Engineer: The target is the bacterial toxin HigB-2, with this sequence: MLTFIELQGFSKRRQVLLQDDEFRAFQEILINDPEAGDTISGTGGFRKIRWSRPGMGKRGGVRVIYYNVTKKGRIYLAPIYPKNEQDELNQEQKKMLRQVADLIN

The starting design is a minibinder of 93 residues: MEFTVEEAIEILYEVEEEYFGKEGMLPFLKKNIKNYKRKGNLLVDKDGKIISLYLLLFTFVFLLGQKKEYSDMPVKTLFKAIKKIVDILEELK

In silico complex, binder last:
Amino acid sequence: MLTFIELQGFSKRRQVLLQDDEFRAFQEILINDPEAGDTISGTGGFRKIRWSRPGMGKRGGVRVIYYNVTKKGRIYLAPIYPKNEQDELNQEQKKMLRQVADLIN
Amino acid sequence: MEFTVEEAIEILYEVEEEYFGKEGMLPFLKKNIKNYKRKGNLLVDKDGKIISLYLLLFTFVFLLGQKKEYSDMPVKTLFKAIKKIVDILEELK
């Protein structure tokens, strides 16, 4: 059983960035394959998955960063952001996320 | 630069307000923490809805990593700050 955990503040931001049917389609991808996203080098197992919004062109995609705690069947959904707001995590963010992964495990 | 837990608390409130304003989790917790029971690193309400302290940590890691002056904060210090904030808010219920 897979549980999606999302902060309430991010729920409002997610609703601005993705319609509910787009979000459900995204959740179905992770239900079928929790490892569908690409691993983010240097983070200890965080993954990112890109979602393109119809009609938005090359600037319309959003990024979801997540961590699958396989032992508990939980996926932690971190910030959703448009691709044009931040294209890649910086080295400081990756280093900090590695420390978070160590705390979770 | 070394950060005390007390400095980290001040920074978390500042950075969250800057990015989220009144829509952030810290104002939400201040208003609603009386409705939650703490189970380790989880806050659980009567309907079974969960706030995870690890997810708060992810949020602040993302925000602080964007700020050069704060990106060296140890994650353990940040997590202690988050736990202390929750402790303080629970005492005020």
């Amino acid at each position: 059983m897979l549980t999606f955990i999302e902060l309430q503040g991010f729920s409002k931001r997610r609703q601005v960035l993705l319609q509910d049917d787009e979000f459900r389609a995204f959740q179905e991808i992770l239900i079928n394959d929790p490892e569908a996203g690409d691993t983010i080098s240097g983070t200890g197992g965080f993954r990112k998955i890109r979602w393109s919004r119809p009609g938005m062109g090359k600037r319309g995609g959003v990024r979801v960063i997540y961590y699958n705690v396989t032992k508990k069947g939980r996926i932690y959904l971190a910030p959703i952001y448009p691709k044009n707001e931040q294209d890649e995590l910086n080295q400081e963010q990756k280093k900090m996320l590695r420390q978070v992964a160590d705390l979770i495990n | 630069m070394e950060f005390t837990v007390e400095e980290a608390i001040e920074i978390l409130y500042e950075v969250e307000e800057e990015y989220f304003g009144k829509e952030g989790m810290l104002p939400f917790l201040k208003k609603n923490i009386k409705n939650y029971k703490r189970k380790g690193n989880l806050l659980v309400d009567k309907d079974g809805k969960i706030i995870s302290l690890y997810l708060l940590l992810f949020t602040f890691v993302f925000l602080l990593g964007q700020k050069k002056e704060y990106s060296d904060m140890p994650v353990k210090t940040l997590f202690k700050a988050i736990k202390k904030i929750v402790d303080i808010l629970e005492e005020l219920k």

Where does it sit on the toxin?

Analyst: Its third helix lies across a largely hydrophobic surface formed by the target's strands, including I5, Y76 and A78, and the target helix carrying M96, V100 and L103. The binder's second helix meets target L7 and Q8, while its fourth runs past target Q99. The structures and all effects on binding come from a prediction model, so they are plausible estimates rather than measurements.

Engineer: Take the best design so far as the reference for each mutant. What does G65→L + Q66→S do in the binder?

Analyst: It is predicted to weaken binding. In the reference, these third-helix residues both hydrogen-bond to a target loop, G65 through its backbone to N90 and Q66 to Q86. The mutant cannot be placed reliably, so its contacts are unknown. Leucine may crowd the loop, or serine may be too short to reach it.

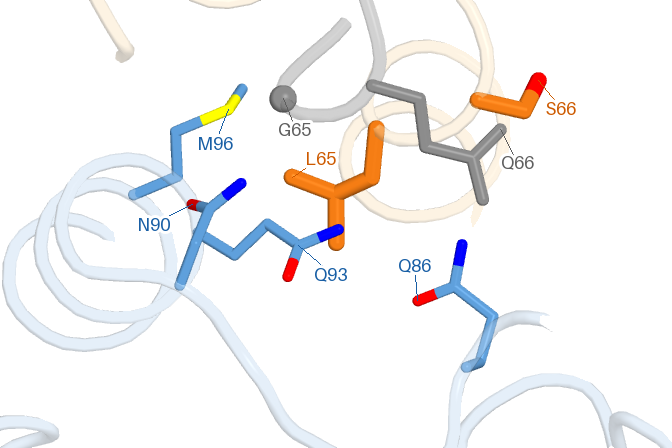
G65→L + Q66→S is shown with the old side chains in gray, the new ones in orange, and target Q86, N90, Q93 and M96 in blue. Only one of the repeated predictions is pictured each time, with dashes for its possible hydrogen bonds; a bond that most other predictions lack is treated as absent in the text.

Engineer: What about F28→T + V75→L?

Analyst: This pair is predicted to diminish binding. F28, in the binder's second helix, rests against target Q8. V75, in the fourth, contacts target M96, Q99 and V100 and makes a backbone hydrogen bond to Q99. The mutant has no dependable bound structure, and neither mutation can be blamed alone.

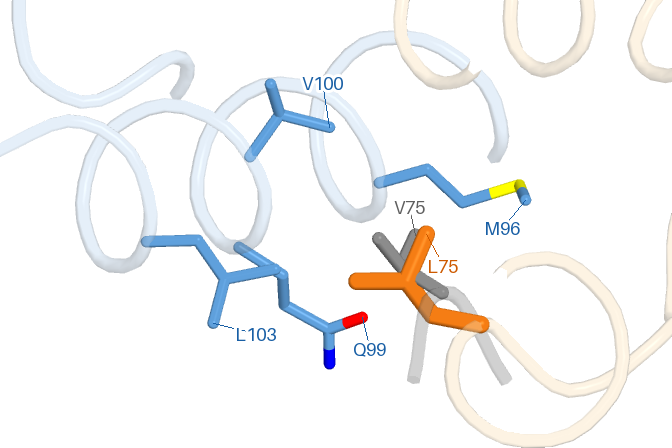
V75→L is shown beside target M96, Q99, V100 and L103.

Engineer: And P74→D?

Analyst: It is predicted to weaken binding greatly. P74 sits in the loop just before the binder's fourth helix and only grazes target Q99, so its contacts do not explain the loss, and the mutant's placement is uncertain. Proline's rigid backbone may help position the neighbouring V75.

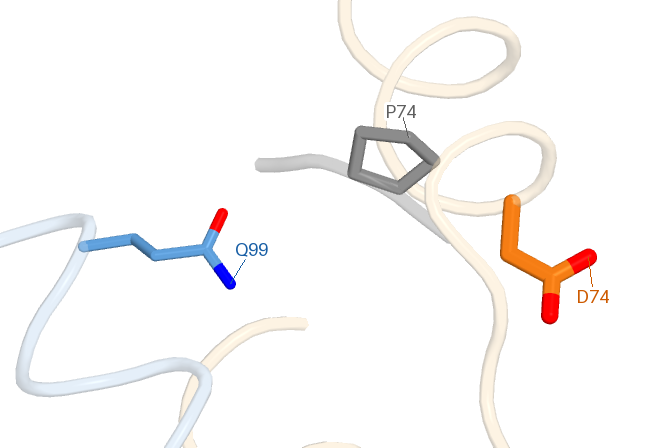
P74→D is overlaid on the reference pose near target Q99.

Engineer: How does M25→S + F58→I fare?

Analyst: It is predicted to strengthen binding and becomes the reference. M25, in the second helix, lies against target L7 and Q8, whereas serine only brushes L7. In the third helix, I58 keeps phenylalanine's contacts with target F46 and A78 and adds Y76 and V100. Elsewhere, binder Y19 gains a hydrogen bond to target R13, Y54 meets target Y76, and T59 meets target L7. Smaller side chains may let the binder settle more snugly, though the credit belongs to the pair.

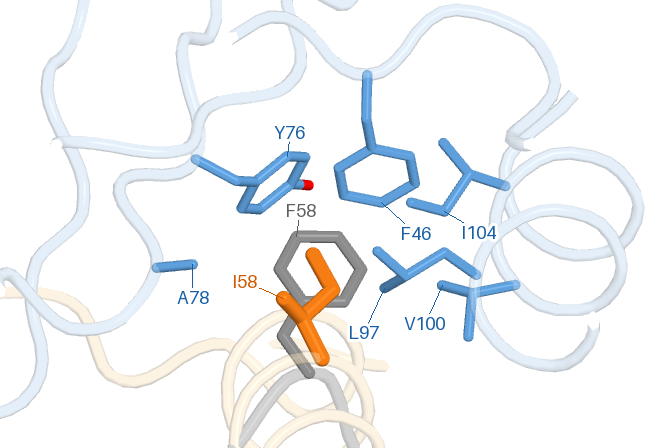
F58→I is shown among target F46, Y76, A78, L97, V100 and I104.

Engineer: With those in place, what does V61→A do?

Analyst: It is predicted to boost binding and is carried forward too. Valine, in the third helix, touches target M96 and L97, while alanine keeps only M96. Binder I58 trades target V100 for I104, F62 gains packing against target Q93, and L64 reaches target M96. Less bulk here probably lets the surrounding helix fit better.

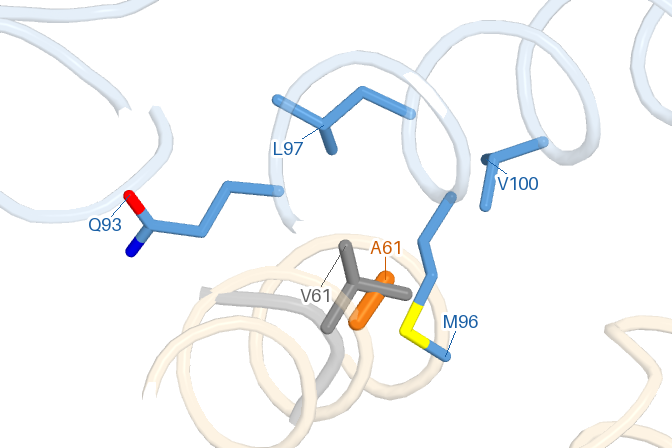
V61→A is shown with target Q93, M96, L97 and V100.

Engineer: What happens with S52→I?

Analyst: Binding is predicted to weaken sharply. S52, on the binder's third strand, lies against target I5 and Y76. Isoleucine might seem to suit such hydrophobic neighbours, yet no reliable complex emerges. There may be too little room for a branched side chain.

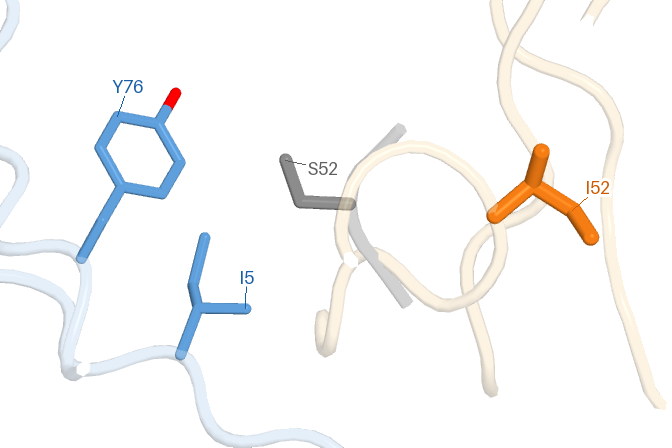
S52→I is overlaid on the reference pose beside target I5 and Y76.

Engineer: And F28→N?

Analyst: That mutation is predicted to diminish binding substantially. The ring's packing against target Q8 dwindles to a faint touch with asparagine. Binder S52 also loses target Y76, although I58 gains contact with target A78. A small polar residue presumably cannot cover the same surface, and the ring may also support the binder's own fold.

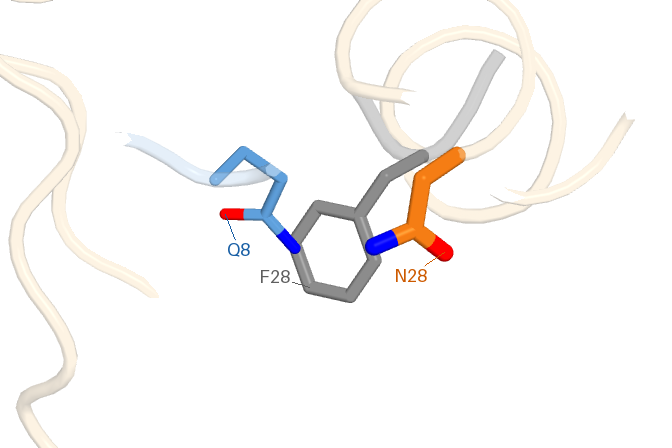
F28→N is shown next to target Q8.

Engineer: What about F20→L?

Analyst: Predicted binding stays about the same, so the reference keeps F20. In the first helix, leucine contacts target F10 and R13 just as phenylalanine does, although binder S52 slips away from target I5 and Y76. A sizeable hydrophobic side chain seems sufficient here, with or without a ring.

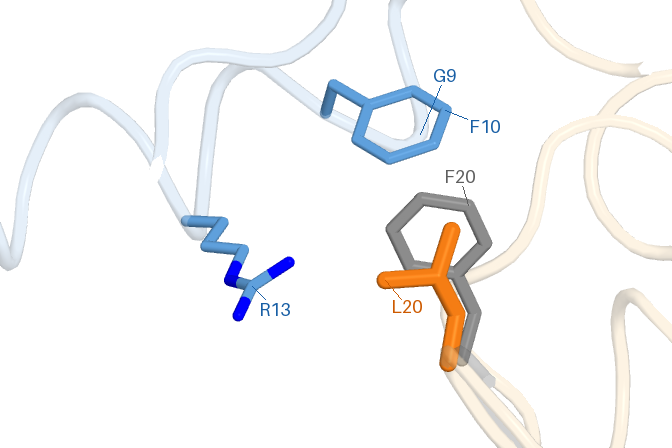
F20→L is shown with target G9, F10 and R13.

Engineer: How does L57→W + A61→Y compare?

Analyst: It is predicted to weaken binding severely. In the reference's third helix, L57 contacts target V100 and A61 contacts target M96. The mutant has no trustworthy placement. Large aromatic rings could push the two helices apart, which would fit the preference for alanine over valine at 61, but their separate effects are unknown.

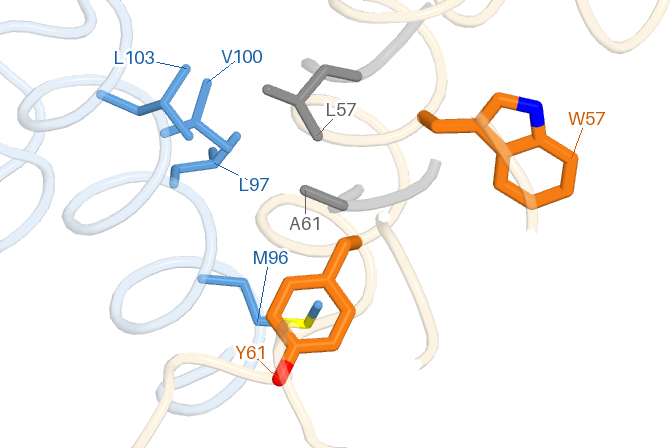
L57→W + A61→Y is overlaid on the reference pose against target M96, L97, V100 and L103.

Engineer: And F62→E + L78→V?

Analyst: Binding is predicted to diminish greatly. F62, in the third helix, nestles among target I65, Y81, L89 and Q93, with a backbone hydrogen bond to Q93. L78, in the fourth, hardly reaches target M96. The new contacts cannot be read with confidence. Burying a charge in that mostly hydrophobic pocket is a likely cost, though shortening L78 could also disturb the binder.

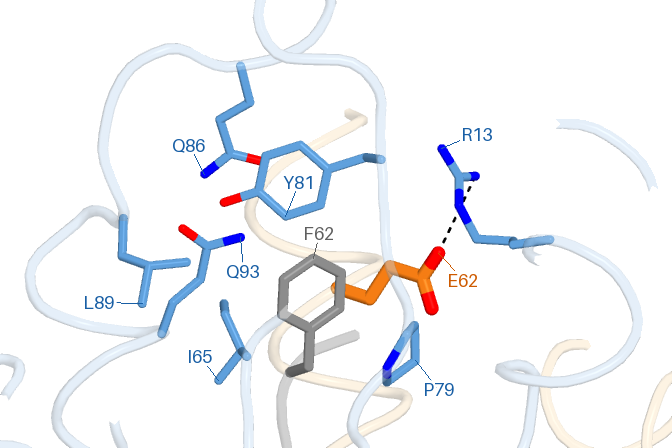
F62→E is shown with target residues including I65, P79, Y81, L89 and Q93.

Engineer: What does V75→T do?

Analyst: It is predicted to leave binding essentially unchanged and is not kept. Threonine has valine's branched shape, still contacts target Q99 and V100, and hydrogen-bonds to Q99. It gives up target M96, and binder S52 loses target I5. Some polarity appears tolerable when the shape is preserved.

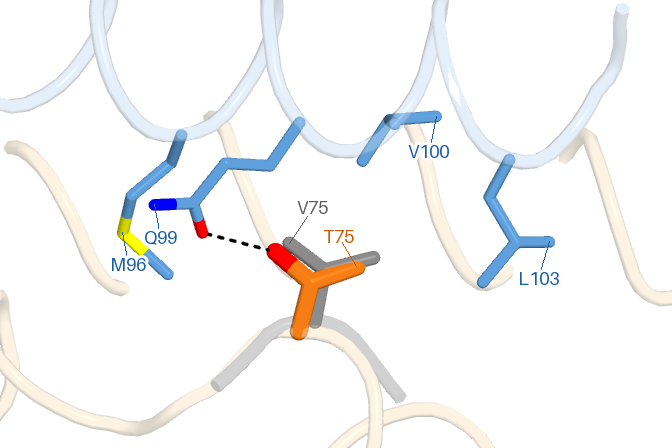
V75→T is shown beside target M96, Q99, V100 and L103.

Engineer: What about L42→E + Y54→V?

Analyst: Predicted binding holds roughly level, and the reference stands. L42, on the binder's second strand, only skims target R74, whereas glutamate forms a salt bridge with it. In the third helix, V54 keeps target Y76 and I104 but loses tyrosine's contact with L103. Binder I50 and K76 pick up target I5 and L103, respectively, while S52 loses target I5 and I58 loses target I104. A gain and a loss may cancel, or both mutations may matter little.

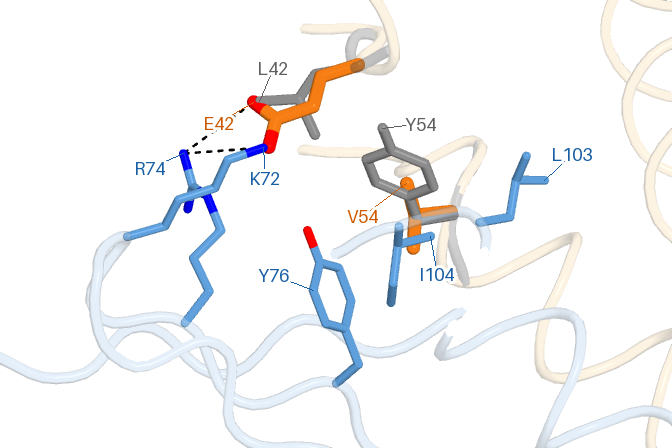
L42→E + Y54→V is shown with target K72, R74, Y76, L103 and I104.

Engineer: How does F62→N fare?

Analyst: It is predicted to weaken binding. Asparagine keeps the backbone hydrogen bond to target Q93 and bonds to it through the side chain as well, but the ring's packing with target I65, Y81 and L89 disappears. Binder Y19 also loses its hydrogen bonds to target R13 and E85. New contacts from L55 to target A78 and from Q66 to target Q93 apparently do not compensate, suggesting that the pocket needs hydrophobic bulk.

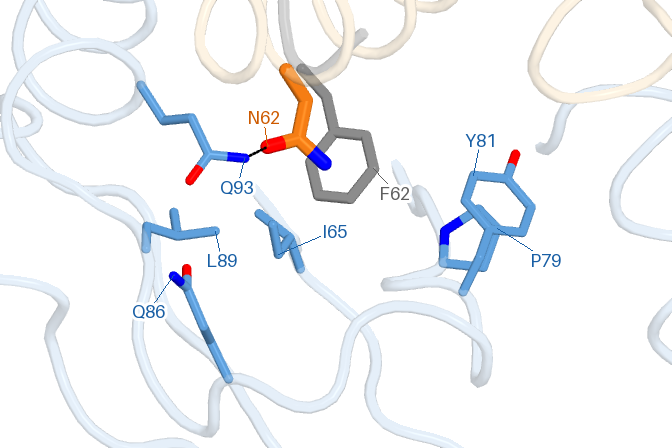
F62→N is shown among target I65, P79, Y81, Q86, L89 and Q93.

Engineer: And E23→Q?

Analyst: Little change in binding is predicted, so E23 stays. In the reference, this loop glutamate makes only glancing contact with target G9 and K12, while glutamine settles against K12. The negative charge seems to contribute little here.

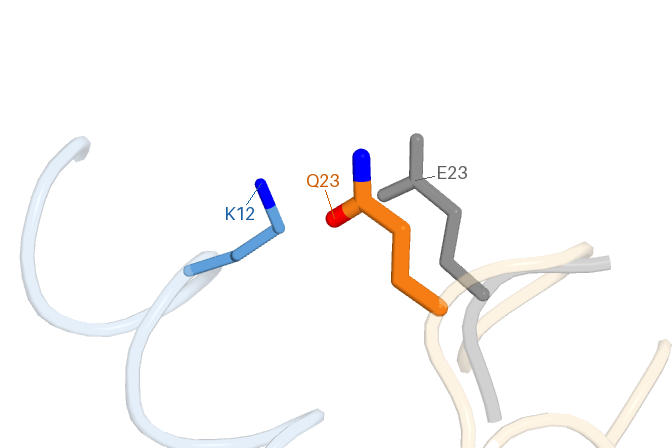
E23→Q is shown next to target K12.

Engineer: What happens with V75→Q?

Analyst: This mutant is predicted to diminish binding sharply. Valine fits against target M96, Q99 and V100, but with glutamine the binder's position is unresolved. Since threonine is tolerated, polarity alone is an unlikely cause. Glutamine's length and lack of branching near the backbone are more plausible reasons.

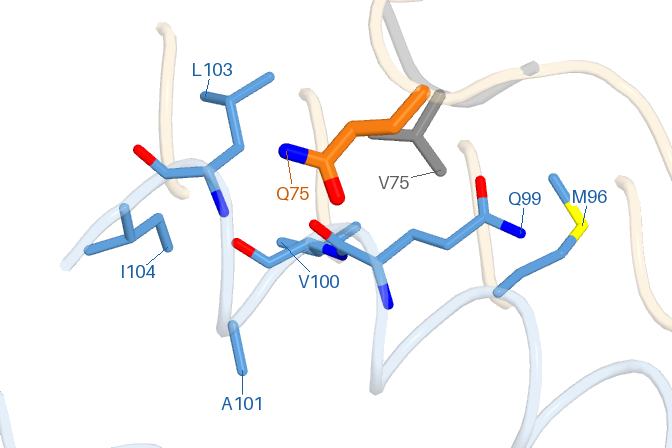
V75→Q is overlaid on the reference pose near target M96, Q99, V100 and L103.

Engineer: What about F28→S + F62→S?

Analyst: Together they are predicted to weaken binding greatly. The mutant removes both the ring that covers target Q8 and the ring that sits among target I65, Y81 and L89, and it yields no credible bound arrangement. That agrees with the asparagine mutants at each position, though it does not show how much either serine costs.

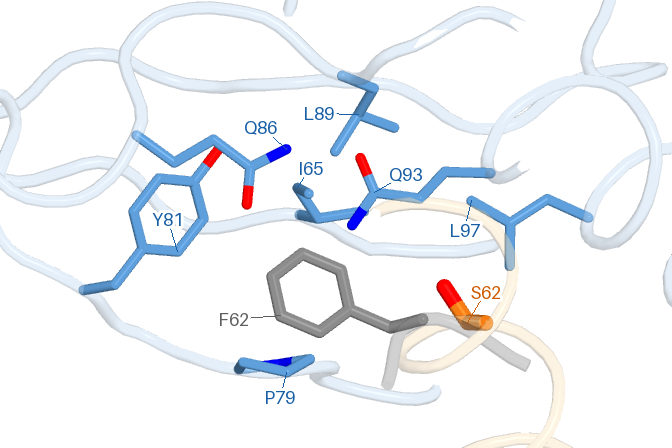
F62→S is overlaid on the reference pose among target I65, P79, Y81, L89 and Q93.

Engineer: And L42→D?

Analyst: It is predicted to boost binding greatly and becomes the reference. Aspartate replaces leucine's marginal contact with a salt bridge to target R74. Binder I50 gains target I5 and L55 gains target A78, while S52 loses target I5, T59 loses target L7, and V75 loses its backbone hydrogen bond to target Q99. Pairing with the positive arginine probably helps. Glutamate forms that bridge too without an overall gain, so either aspartate's shorter reach fits better or the accompanying Y54→V masks glutamate's benefit.

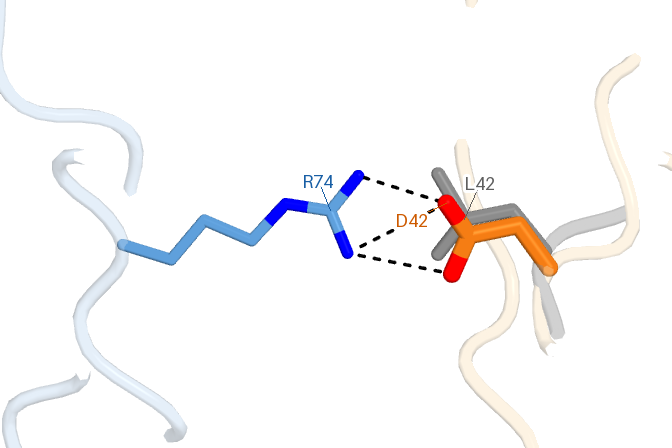
L42→D is shown next to target R74.

Engineer: Which design comes out best overall?

Analyst: The one carrying M25→S + L42→D + F58→I + V61→A, which is predicted to bind far more strongly than the start and has a confidently modelled interface. Its sequence is: MEFTVEEAIEILYEVEEEYFGKEGSLPFLKKNIKNYKRKGNDLVDKDGKIISLYLLLITFAFLLGQKKEYSDMPVKTLFKAIKKIVDILEELK

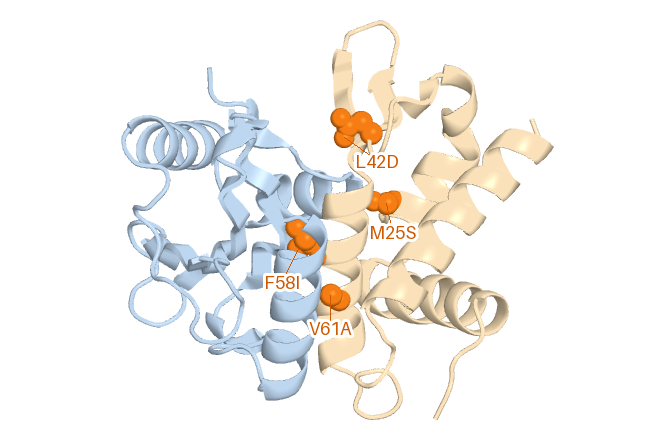
The whole final complex is shown with the target in pale blue, the binder in pale orange, and the side chains that differ from the start as orange spheres.

Engineer: What does this target want from a binder?

Analyst: The predictions favor a hydrophobic third helix with carefully sized side chains. Binder Y54, L55, L57 and I58 cover the target's strands and adjoining helix, with isoleucine at 58 supported only alongside serine at 25. Position 61 does best small, facing target M96, while 62 needs a large nonpolar group such as phenylalanine among target I65, Y81 and L89.

Around that helix, they favor aspartate at 42 opposite target R74, phenylalanine at 28 against target Q8, a small residue at 52, proline at 74, and valine or threonine at 75. Binder Y19, G65 and Q66 supply hydrogen bonds worth preserving, while 20 and 23 tolerate conservative changes. The predictions argue against added bulk at 52 or at 57 and 61 together, a long side chain at 75, and polar or charged replacements for the rings at 28 and 62.